Side-chain replacements in a nanobody designed against MqsR

The target is the mRNA interferase MqsR.

Target sequence: MEKGTPHCKLPVVKALVEAGQVRATASAFSGARDLGIDDLDGMCAVVLALTGADFYKSMTTHADHRVWQDVYRGKTPCGDEVYLKLTVIDGVLIVSFKEL

Starting nanobody, numbered sequentially along its chain: QVQLVESGGGLVQAGDSLRLSCAASGRSGIVLGDGWFRQALGKEREFVAVIFRETGVTYYTDSVKGRFTISRDNAKNTVYLQMNSLKPEDTAVYYCARKVLKGLRLVYEPEAYHYWGQGTQVTVSS

Here is the predicted structure of the unmutated complex.
């Protein structure tokens, strides 16, 4: 399932990141490395730079239609476009971080 | 390279107010927030309050909620702690601290903060 509005408000996501309540999946770390970003700090810099205009869609997981993930089109400091998928589950979880 | 300078501490009576200031200078990378810790004699340094740079969201330790207010003036690069209804248990050295995006840790941990002021004494007599 998909929807055109964020499931979690971006200011709430950013506040959790600022508070250090953020982690990432192994696949997000792998995708970030392919984009020249080698740690969680670098991924968080991209999240903190997002705006509402960067929102793409919200979608449910295949495994559980009650779990929503928000997708943004972000940019690295070098200007590469990023498919960034995140959810709020005991802090922010960066689910995907990869080249668009 | 970053300097944090506290001011505004002093000796007051229970029920009084004080306003602490923390002026920041120098370059610190991506600033996440600025806040206050305090250390009473014989105790560990404890979290008091923080204000985040991007969102403006504030966090307070439970014992000061409703009495203390953290605020900032970005033009002056200064963070304030307004302390109302002071109690003898608020007696401590108050430290200003800056959190930057460099190894993320939880907001209430002293290790989450990378730059520290020298401290200012607040003494509240009964």
């Amino acid at each position: 399932m998909e929807k055109g509005t964020p499931h979690c408000k971006l200011p709430v996501v950013k506040a959790l990141v600022e508070a250090g309540q953020v982690r990432a999946t192994a696949s997000a770390f792998s995708g970030a490395r392919d984009l020249g970003i080698d740690d969680l700090d670098g991924m968080c810099a991209v999240v903190l730079a997002l705006t509402g205009a960067d929102f793409y869609k919200s979608m449910t997981t295949h495994a559980d239609h009650r779990v929503w993930q928000d997708v943004y089109r972000g940019k690295t400091p070098c200007g590469d476009e990023v498919y960034l998928k995140l959810t709020v589950i005991d802090g922010v979880l960066i689910v995907s971080f990869k080249e668009l | 390279q970053v300097q944090l300078v506290e001011s505004g501490g002093g000796l007051v009576q229970a029920g009084d107010s004080l306003r602490l200031s923390c002026a920041a200078s120098g370059r610190s990378g991506i600033v996440l927030g600025d806040g206050w810790f305090r250390q009473a004699l014989g105790k560990e340094r404890e979290f008091v309050a923080v204000i985040f740079r991007e969102t403006g969201v504030t966090y307070y330790t439970d014992s000061v909620k409703g009495r203390f207010t953290i605020s900032r003036d970005n033009a002056k690069n200064t963070v304030y702690l307004q302390m109302n209804s002071l109690k003898p248990e608020d007696t401590a050295v108050y430290y200003c601290a800056r959190k930057v995006l460099k190894g993320l840790r939880l907001v209430y941990e002293p290790e989450a903060y990378h730059y520290w002021g020298q401290g200012t004494q607040v003494t509240v007599s009964s």

All structures and binding effects here are computed, so experiments might show something different.

The first variant of the binder is p.Thr55Asn + p.Leu101Thr. Thr55 in CDR2 rests against target Lys14, Ala15 and Glu18 and hydrogen-bonds to that glutamate, while Leu101 in CDR3 covers target Asp41, Cys44 and Ala45. The prediction is a far worse binder than the starting design, which remains the reference, meaning the best design so far. No reliable pose emerges. Both replacements alter contacts with target helices, so either could be responsible.

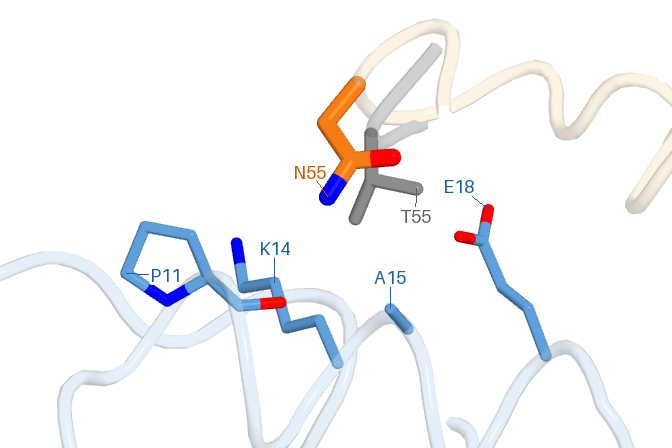
The p.Thr55Asn replacement is laid onto the reference pose, with the old side chain gray, the new one orange and target Pro11, Lys14, Ala15 and Glu18 blue. Here and below, any dashes link polar atoms that lie close in one sampled model; only those that persist from model to model count as bonds in the text.

In p.Leu32Ile + p.Arg105Gln, the outgoing residues make only glancing contacts: Leu32 in CDR1 with target Glu18 and Leu48, and Arg105 in CDR3 with target Ala19 and Gly20. Grafting the pair onto the reference loosens its predicted grip. Ile32 settles against target Glu18 and Gln105 grazes target Ala19, but binder Val57 and Leu104 lose touch with target Ala15 and Cys44, respectively. The cost may therefore arise away from the replaced positions.

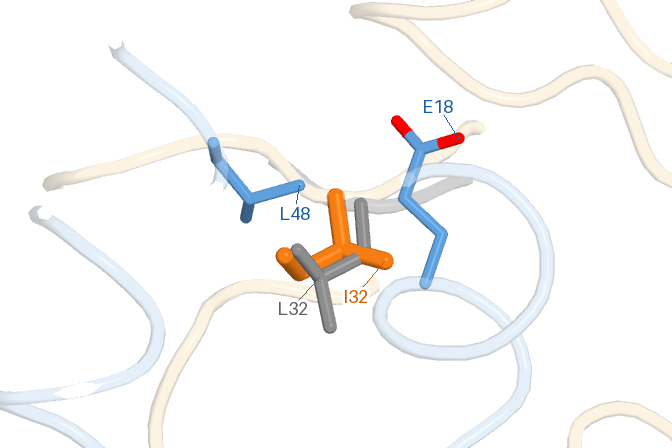
The p.Leu32Ile replacement appears beside target Glu18 and Leu48.

The p.Leu106Phe variant changes a CDR3 leucine that only brushes target Ala19, Gly20 and Gln21. Predicted binding moves upward, and this variant becomes the reference. Phe106 lies against target Gln21, probably because its broad ring reaches a surface that leucine could only skim.

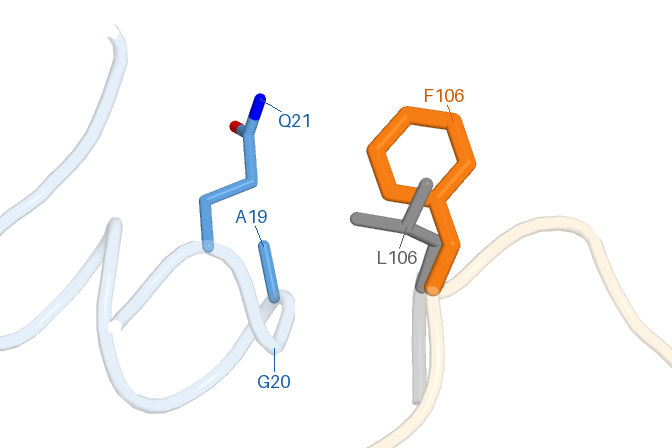
The p.Leu106Phe replacement is shown with target Ala19, Gly20 and Gln21.

Next comes p.Phe52Val + p.Gly103Ile. Phe52 in CDR2 lies across target Glu18 and Ala19, and the backbone of Gly103 in CDR3 hydrogen-bonds to target Asp41. The binder bearing both is expected to engage the target far less tightly than the reference does. It cannot be placed with confidence. Losing the ring could remove packing, and a branched side chain at 103 could strain the loop, but the two effects are not separated here.

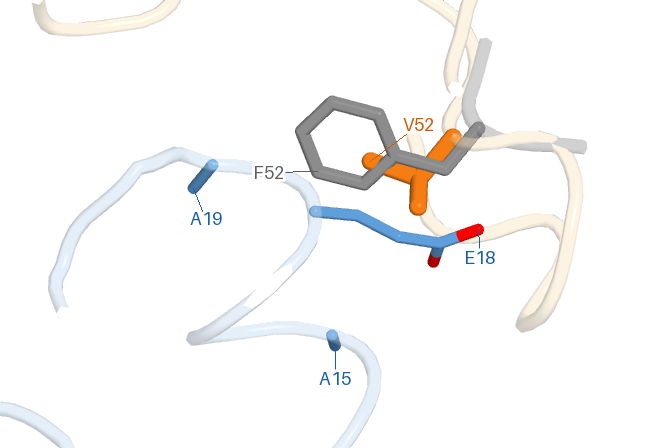
The p.Phe52Val replacement is overlaid on the reference pose near target Ala15, Glu18 and Ala19.

The p.Leu32Pro + p.Leu101Ile variant replaces Leu32, which in the current reference rests on target Glu18, and Leu101, which covers target Asp41, Cys44 and Ala45. Computationally, it binds much less favorably than the reference. Its position on the target is uncertain. Proline may distort CDR1, or isoleucine, which branches closer to the backbone than leucine, may fit the target helix poorly.

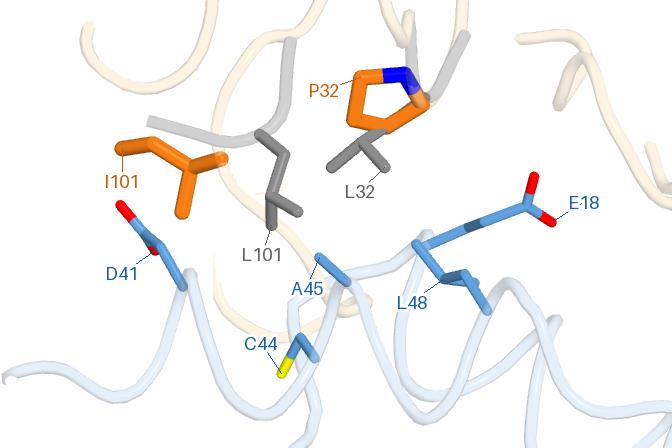
The p.Leu32Pro + p.Leu101Ile pair is laid onto the reference pose by target Glu18, Asp41, Cys44 and Ala45.

With p.Gly103Asn, a side chain is added where the binder's backbone bonds to target Asp41. This variant is predicted to bind about the same, so the reference stays. Asn103 keeps the bond, although binder Leu104 slips away from target Gly20 and Leu40. A bond made through the backbone apparently does not require glycine here.

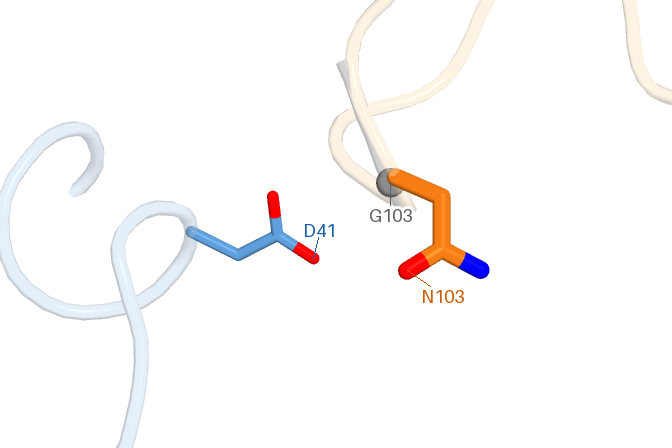
The p.Gly103Asn replacement is drawn with target Asp41.

The p.Leu32Arg + p.Gly103Tyr variant revisits the leucine against target Glu18 and the glycine bonded to target Asp41. It is probably a far worse binder, by prediction. No dependable arrangement of the complex is found. Both new side chains are larger, so crowding at either site is plausible.

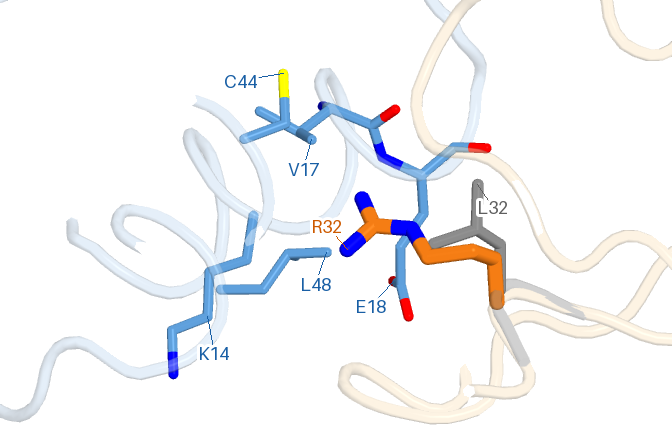
The p.Leu32Arg replacement is set on the reference pose among target Lys14, Val17, Glu18, Cys44 and Leu48.

In p.Leu101Phe, the only residue changed is the leucine over target Asp41, Cys44 and Ala45. Introducing it into the reference greatly weakens the modelled hold on the target. The new contacts cannot be established. Since phenylalanine is also hydrophobic, the site seems to depend on size and shape as well as greasiness.

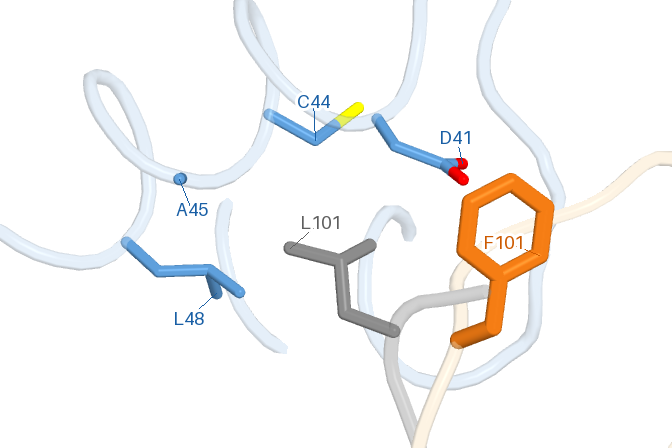
The p.Leu101Phe replacement is overlaid on the reference pose by target Asp41, Cys44, Ala45 and Leu48.

The p.Phe52Asn variant exchanges the ring on target Glu18 and Ala19 for a small amide. Predicted binding goes sharply downward. There is no trustworthy pose, but asparagine probably cannot replace the ring's broad contact with the alanine methyl group and the glutamate's carbon chain.

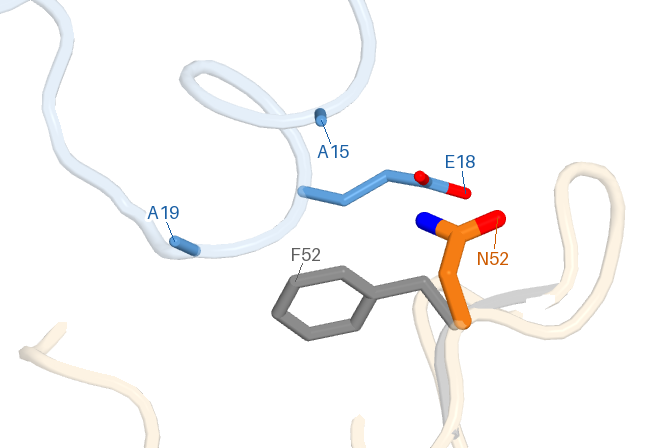
The p.Phe52Asn replacement is laid onto the reference pose near target Ala15, Glu18 and Ala19.

The p.Leu104Tyr variant alters a CDR3 leucine nestled against target Gly20, Leu40 and Cys44. The binder bearing it is predicted to engage far less tightly than the reference. Its placement is unreliable. A long, rigid ring with a polar tip may be hard to accommodate on this largely nonpolar patch.

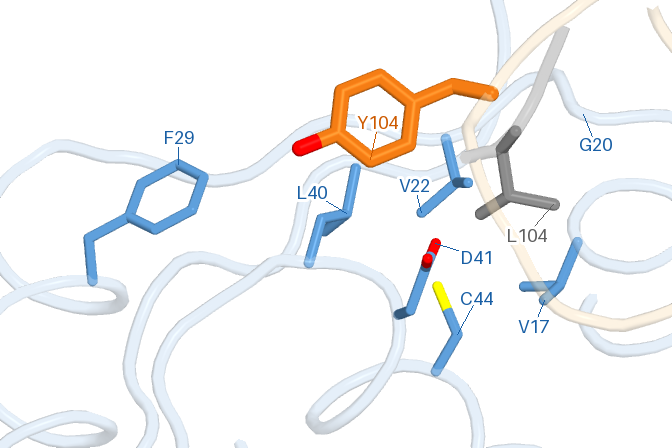
The p.Leu104Tyr replacement appears among target Gly20, Val22, Phe29, Leu40 and Cys44.

In p.Lys102Tyr, the outgoing CDR3 lysine makes only slight contact with target Asp41. In the calculation, this variant compares very unfavorably with the reference. No convincing pose results, and so light a contact does not explain the loss. The lysine's charge or its influence on loop shape might matter.

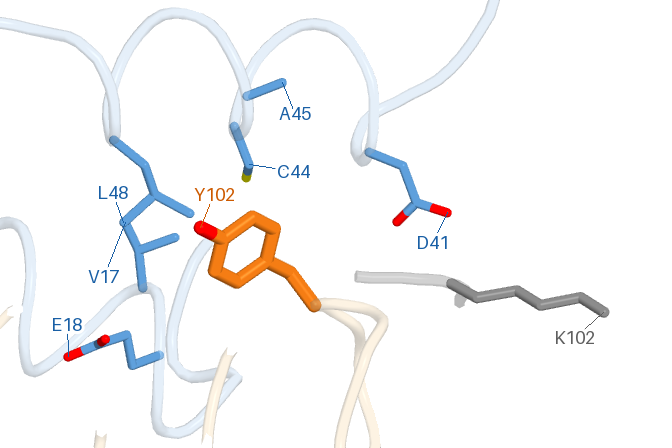
The p.Lys102Tyr replacement is set on the reference pose with target Glu18, Asp41, Cys44 and Ala45.

The p.Lys99Gln + p.Leu101Gly variant changes two CDR3 residues, with Lys99 leaning on target Ala19 and Leu101 on target Asp41, Cys44 and Ala45. This one is expected to bind far worse. It has no well-defined pose. Glycine removes the leucine side chain and frees the backbone, which could suffice, although losing the lysine may contribute.

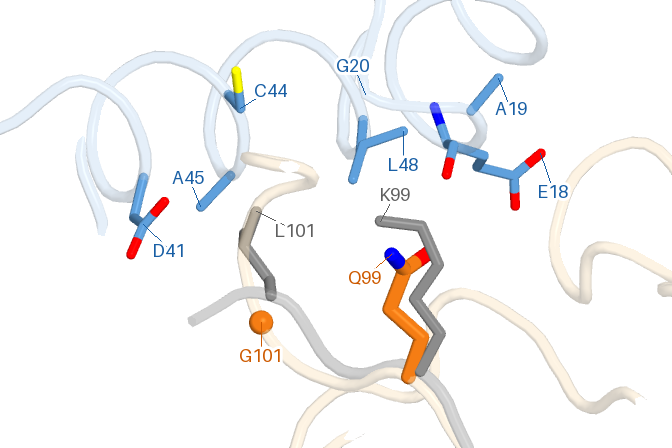
The p.Lys99Gln + p.Leu101Gly pair is overlaid on the reference pose by target Ala19, Asp41, Cys44 and Ala45.

In CDR2, p.Arg53Met + p.Thr55Glu replaces two residues whose backbones bond to target Glu18. Thr55 also bonds to it through its hydroxyl and touches target Lys14 and Ala15. The forecast is a much poorer binder. No contacts can be assigned with confidence. Removing a positive charge and adding a negative one near target Glu18 could be unfavorable, but neither change is tested alone.

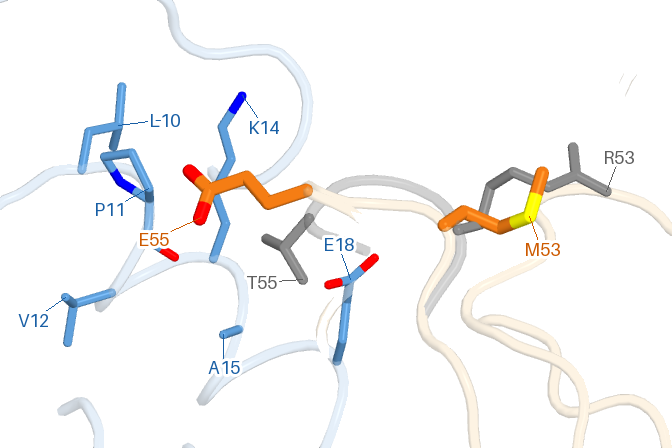
The p.Arg53Met + p.Thr55Glu pair is laid onto the reference pose near target Pro11, Lys14, Ala15 and Glu18.

The p.Phe106Thr variant puts a short polar side chain in place of the ring on target Gln21. Grafting it onto the reference loosens the computed grip. Thr106 merely grazes target Ala19. Binder Thr55 stops packing against target Glu18, while target Ala19 loses its contact with binder Lys99 and its backbone bond with binder Val107. Because phenylalanine outperforms both leucine and threonine, its ring may help seat the wider interface.

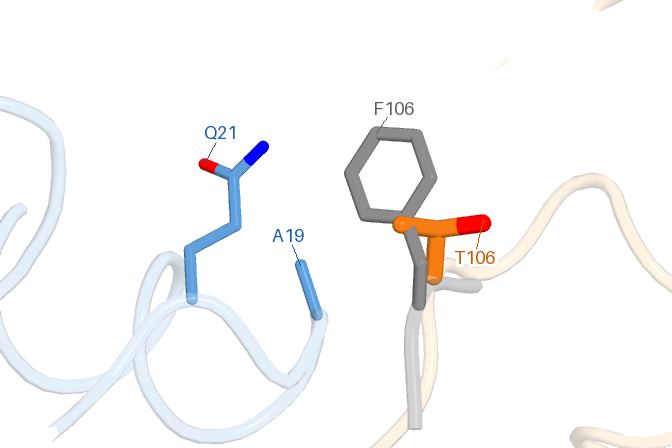
The p.Phe106Thr replacement is shown beside target Ala19 and Gln21.

With p.Phe52His, a different ring takes the place of the one across target Glu18 and Ala19. The direction of predicted binding is steeply downward. The pose is unresolved. Histidine is smaller and more polar, so this result, like those involving valine and asparagine, suggests a need for a large nonpolar face.

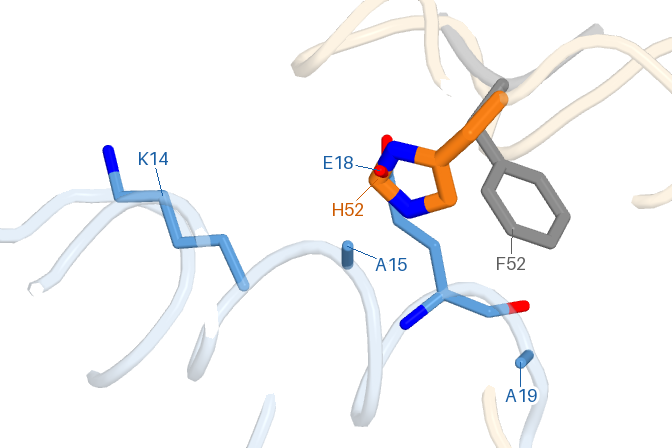
The p.Phe52His replacement is set on the reference pose by target Lys14, Ala15, Glu18 and Ala19.

The p.Leu104Arg variant returns to the leucine against target Gly20, Leu40 and Cys44. This binder is modelled as engaging far less tightly than the reference. It finds no reliable position. Arginine, like tyrosine, is longer and more polar than leucine, and burying its charge here would probably be costly.

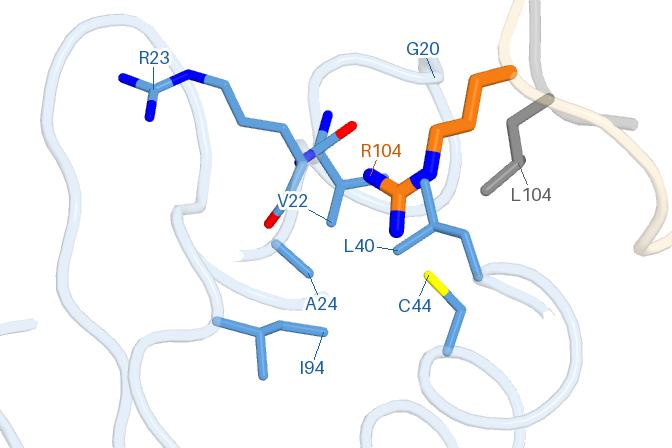
The p.Leu104Arg replacement is overlaid on the reference pose among target Gly20, Val22, Arg23, Leu40 and Cys44.

The p.Glu54Gln variant neutralizes a CDR2 glutamate that lies against target Lys14, forms a salt bridge with it and bonds through its backbone to target Glu18. Computationally, it binds more favorably and becomes the reference, with Phe106 retained. Gln54 keeps the packing and the backbone bond, and hydrogen-bonds to target Lys14 and the backbone of target Leu48. Binder Leu104 also gains contact with target Val22. An amide can both donate and accept hydrogen bonds, and it may ease repulsion from target Glu18, which together could outweigh the lost salt bridge.

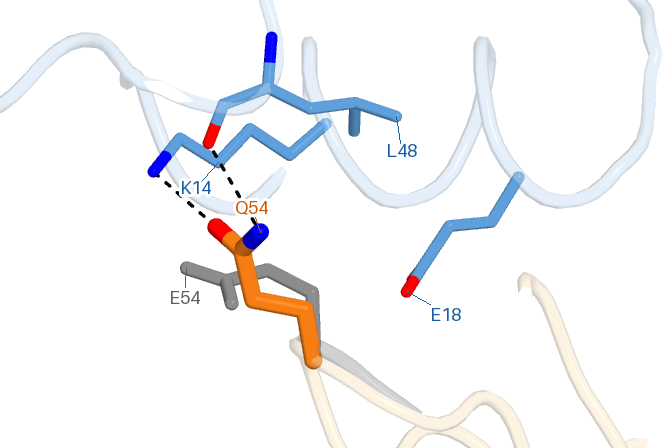
The p.Glu54Gln replacement appears with target Lys14, Glu18 and Leu48.

In p.Leu101Asn, a polar residue of similar outline replaces the leucine on target Asp41, Cys44 and Ala45. The variant is predicted to bind far worse. No credible pose is obtained. Taken with the phenylalanine result, this suggests that the site needs both leucine's shape and its nonpolar character.

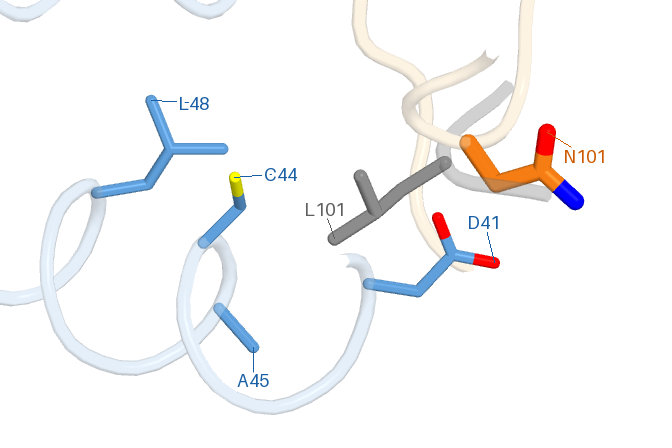
The p.Leu101Asn replacement is laid onto the reference pose by target Asp41, Cys44, Ala45 and Leu48.

The p.Lys99Arg + p.Gly103Asn variant changes the lysine resting on target Ala19 and the glycine bonded to target Asp41. The prediction is a better binder, and it becomes the reference. Arg99 hydrogen-bonds to the backbone of target Glu18, and Asn103 preserves the bond to target Asp41. Binder Phe52 gains contact with target Ala15, binder Tyr59 meets target Ala19, and the backbone of binder Arg53 bonds again to target Glu18. In exchange, binder Leu32 loses its packing on target Glu18, as does binder Leu104 on target Val22 and Leu40. Since p.Gly103Asn alone is about neutral in an earlier reference, arginine's longer reach is the likelier cause, though the two may cooperate.

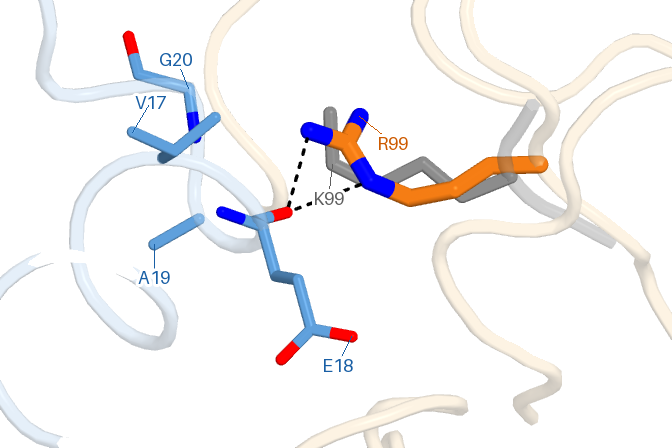
The p.Lys99Arg replacement is drawn with target Val17, Glu18, Ala19 and Gly20.

The best design overall carries p.Glu54Gln + p.Lys99Arg + p.Gly103Asn + p.Leu106Phe. It is predicted to bind far better than the starting nanobody, with a confidently modelled interface.

Final sequence: QVQLVESGGGLVQAGDSLRLSCAASGRSGIVLGDGWFRQALGKEREFVAVIFRQTGVTYYTDSVKGRFTISRDNAKNTVYLQMNSLKPEDTAVYYCARRVLKNLRFVYEPEAYHYWGQGTQVTVSS

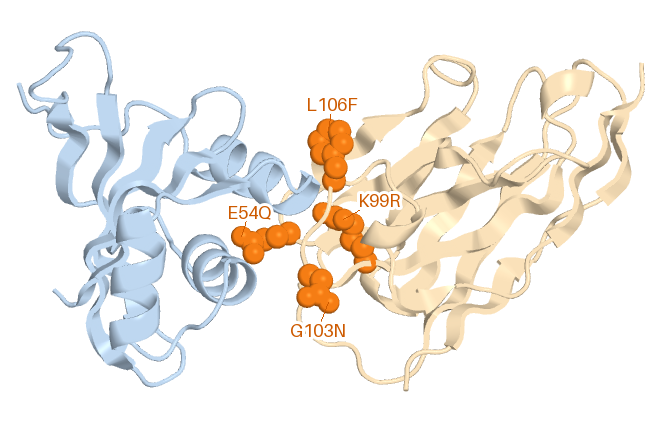
The whole final complex shows the target in pale blue, the binder in pale orange and the side chains that differ from the start as orange spheres.

The predictions favor a binder that covers target Lys14 through Gln21 with CDR2 and CDR3, while CDR3 also holds the target helix around Asp41 and Cys44. In the binder's CDR2, they favor a large nonpolar ring at 52, a neutral amide at 54 and retention of Thr55, with backbone hydrogen bonds from 53 to 55 converging on target Glu18. In CDR3, they favor leucines at 101 and 104, an aromatic ring at 106 against target Gln21, and an intact backbone bond from Val107 to target Ala19. Arginine at 99 is favored together with asparagine at 103, which keeps its backbone bond to target Asp41.

The binder changes to avoid, by these predictions, are smaller or more polar residues at 52, reshaping Leu101 or making it polar, tyrosine in place of Lys102, long polar side chains at 104 and a short one at 106. Bulky residues at 103 and replacements at 32, 53, 55 and 105 also deserve caution, although that evidence comes only from paired changes.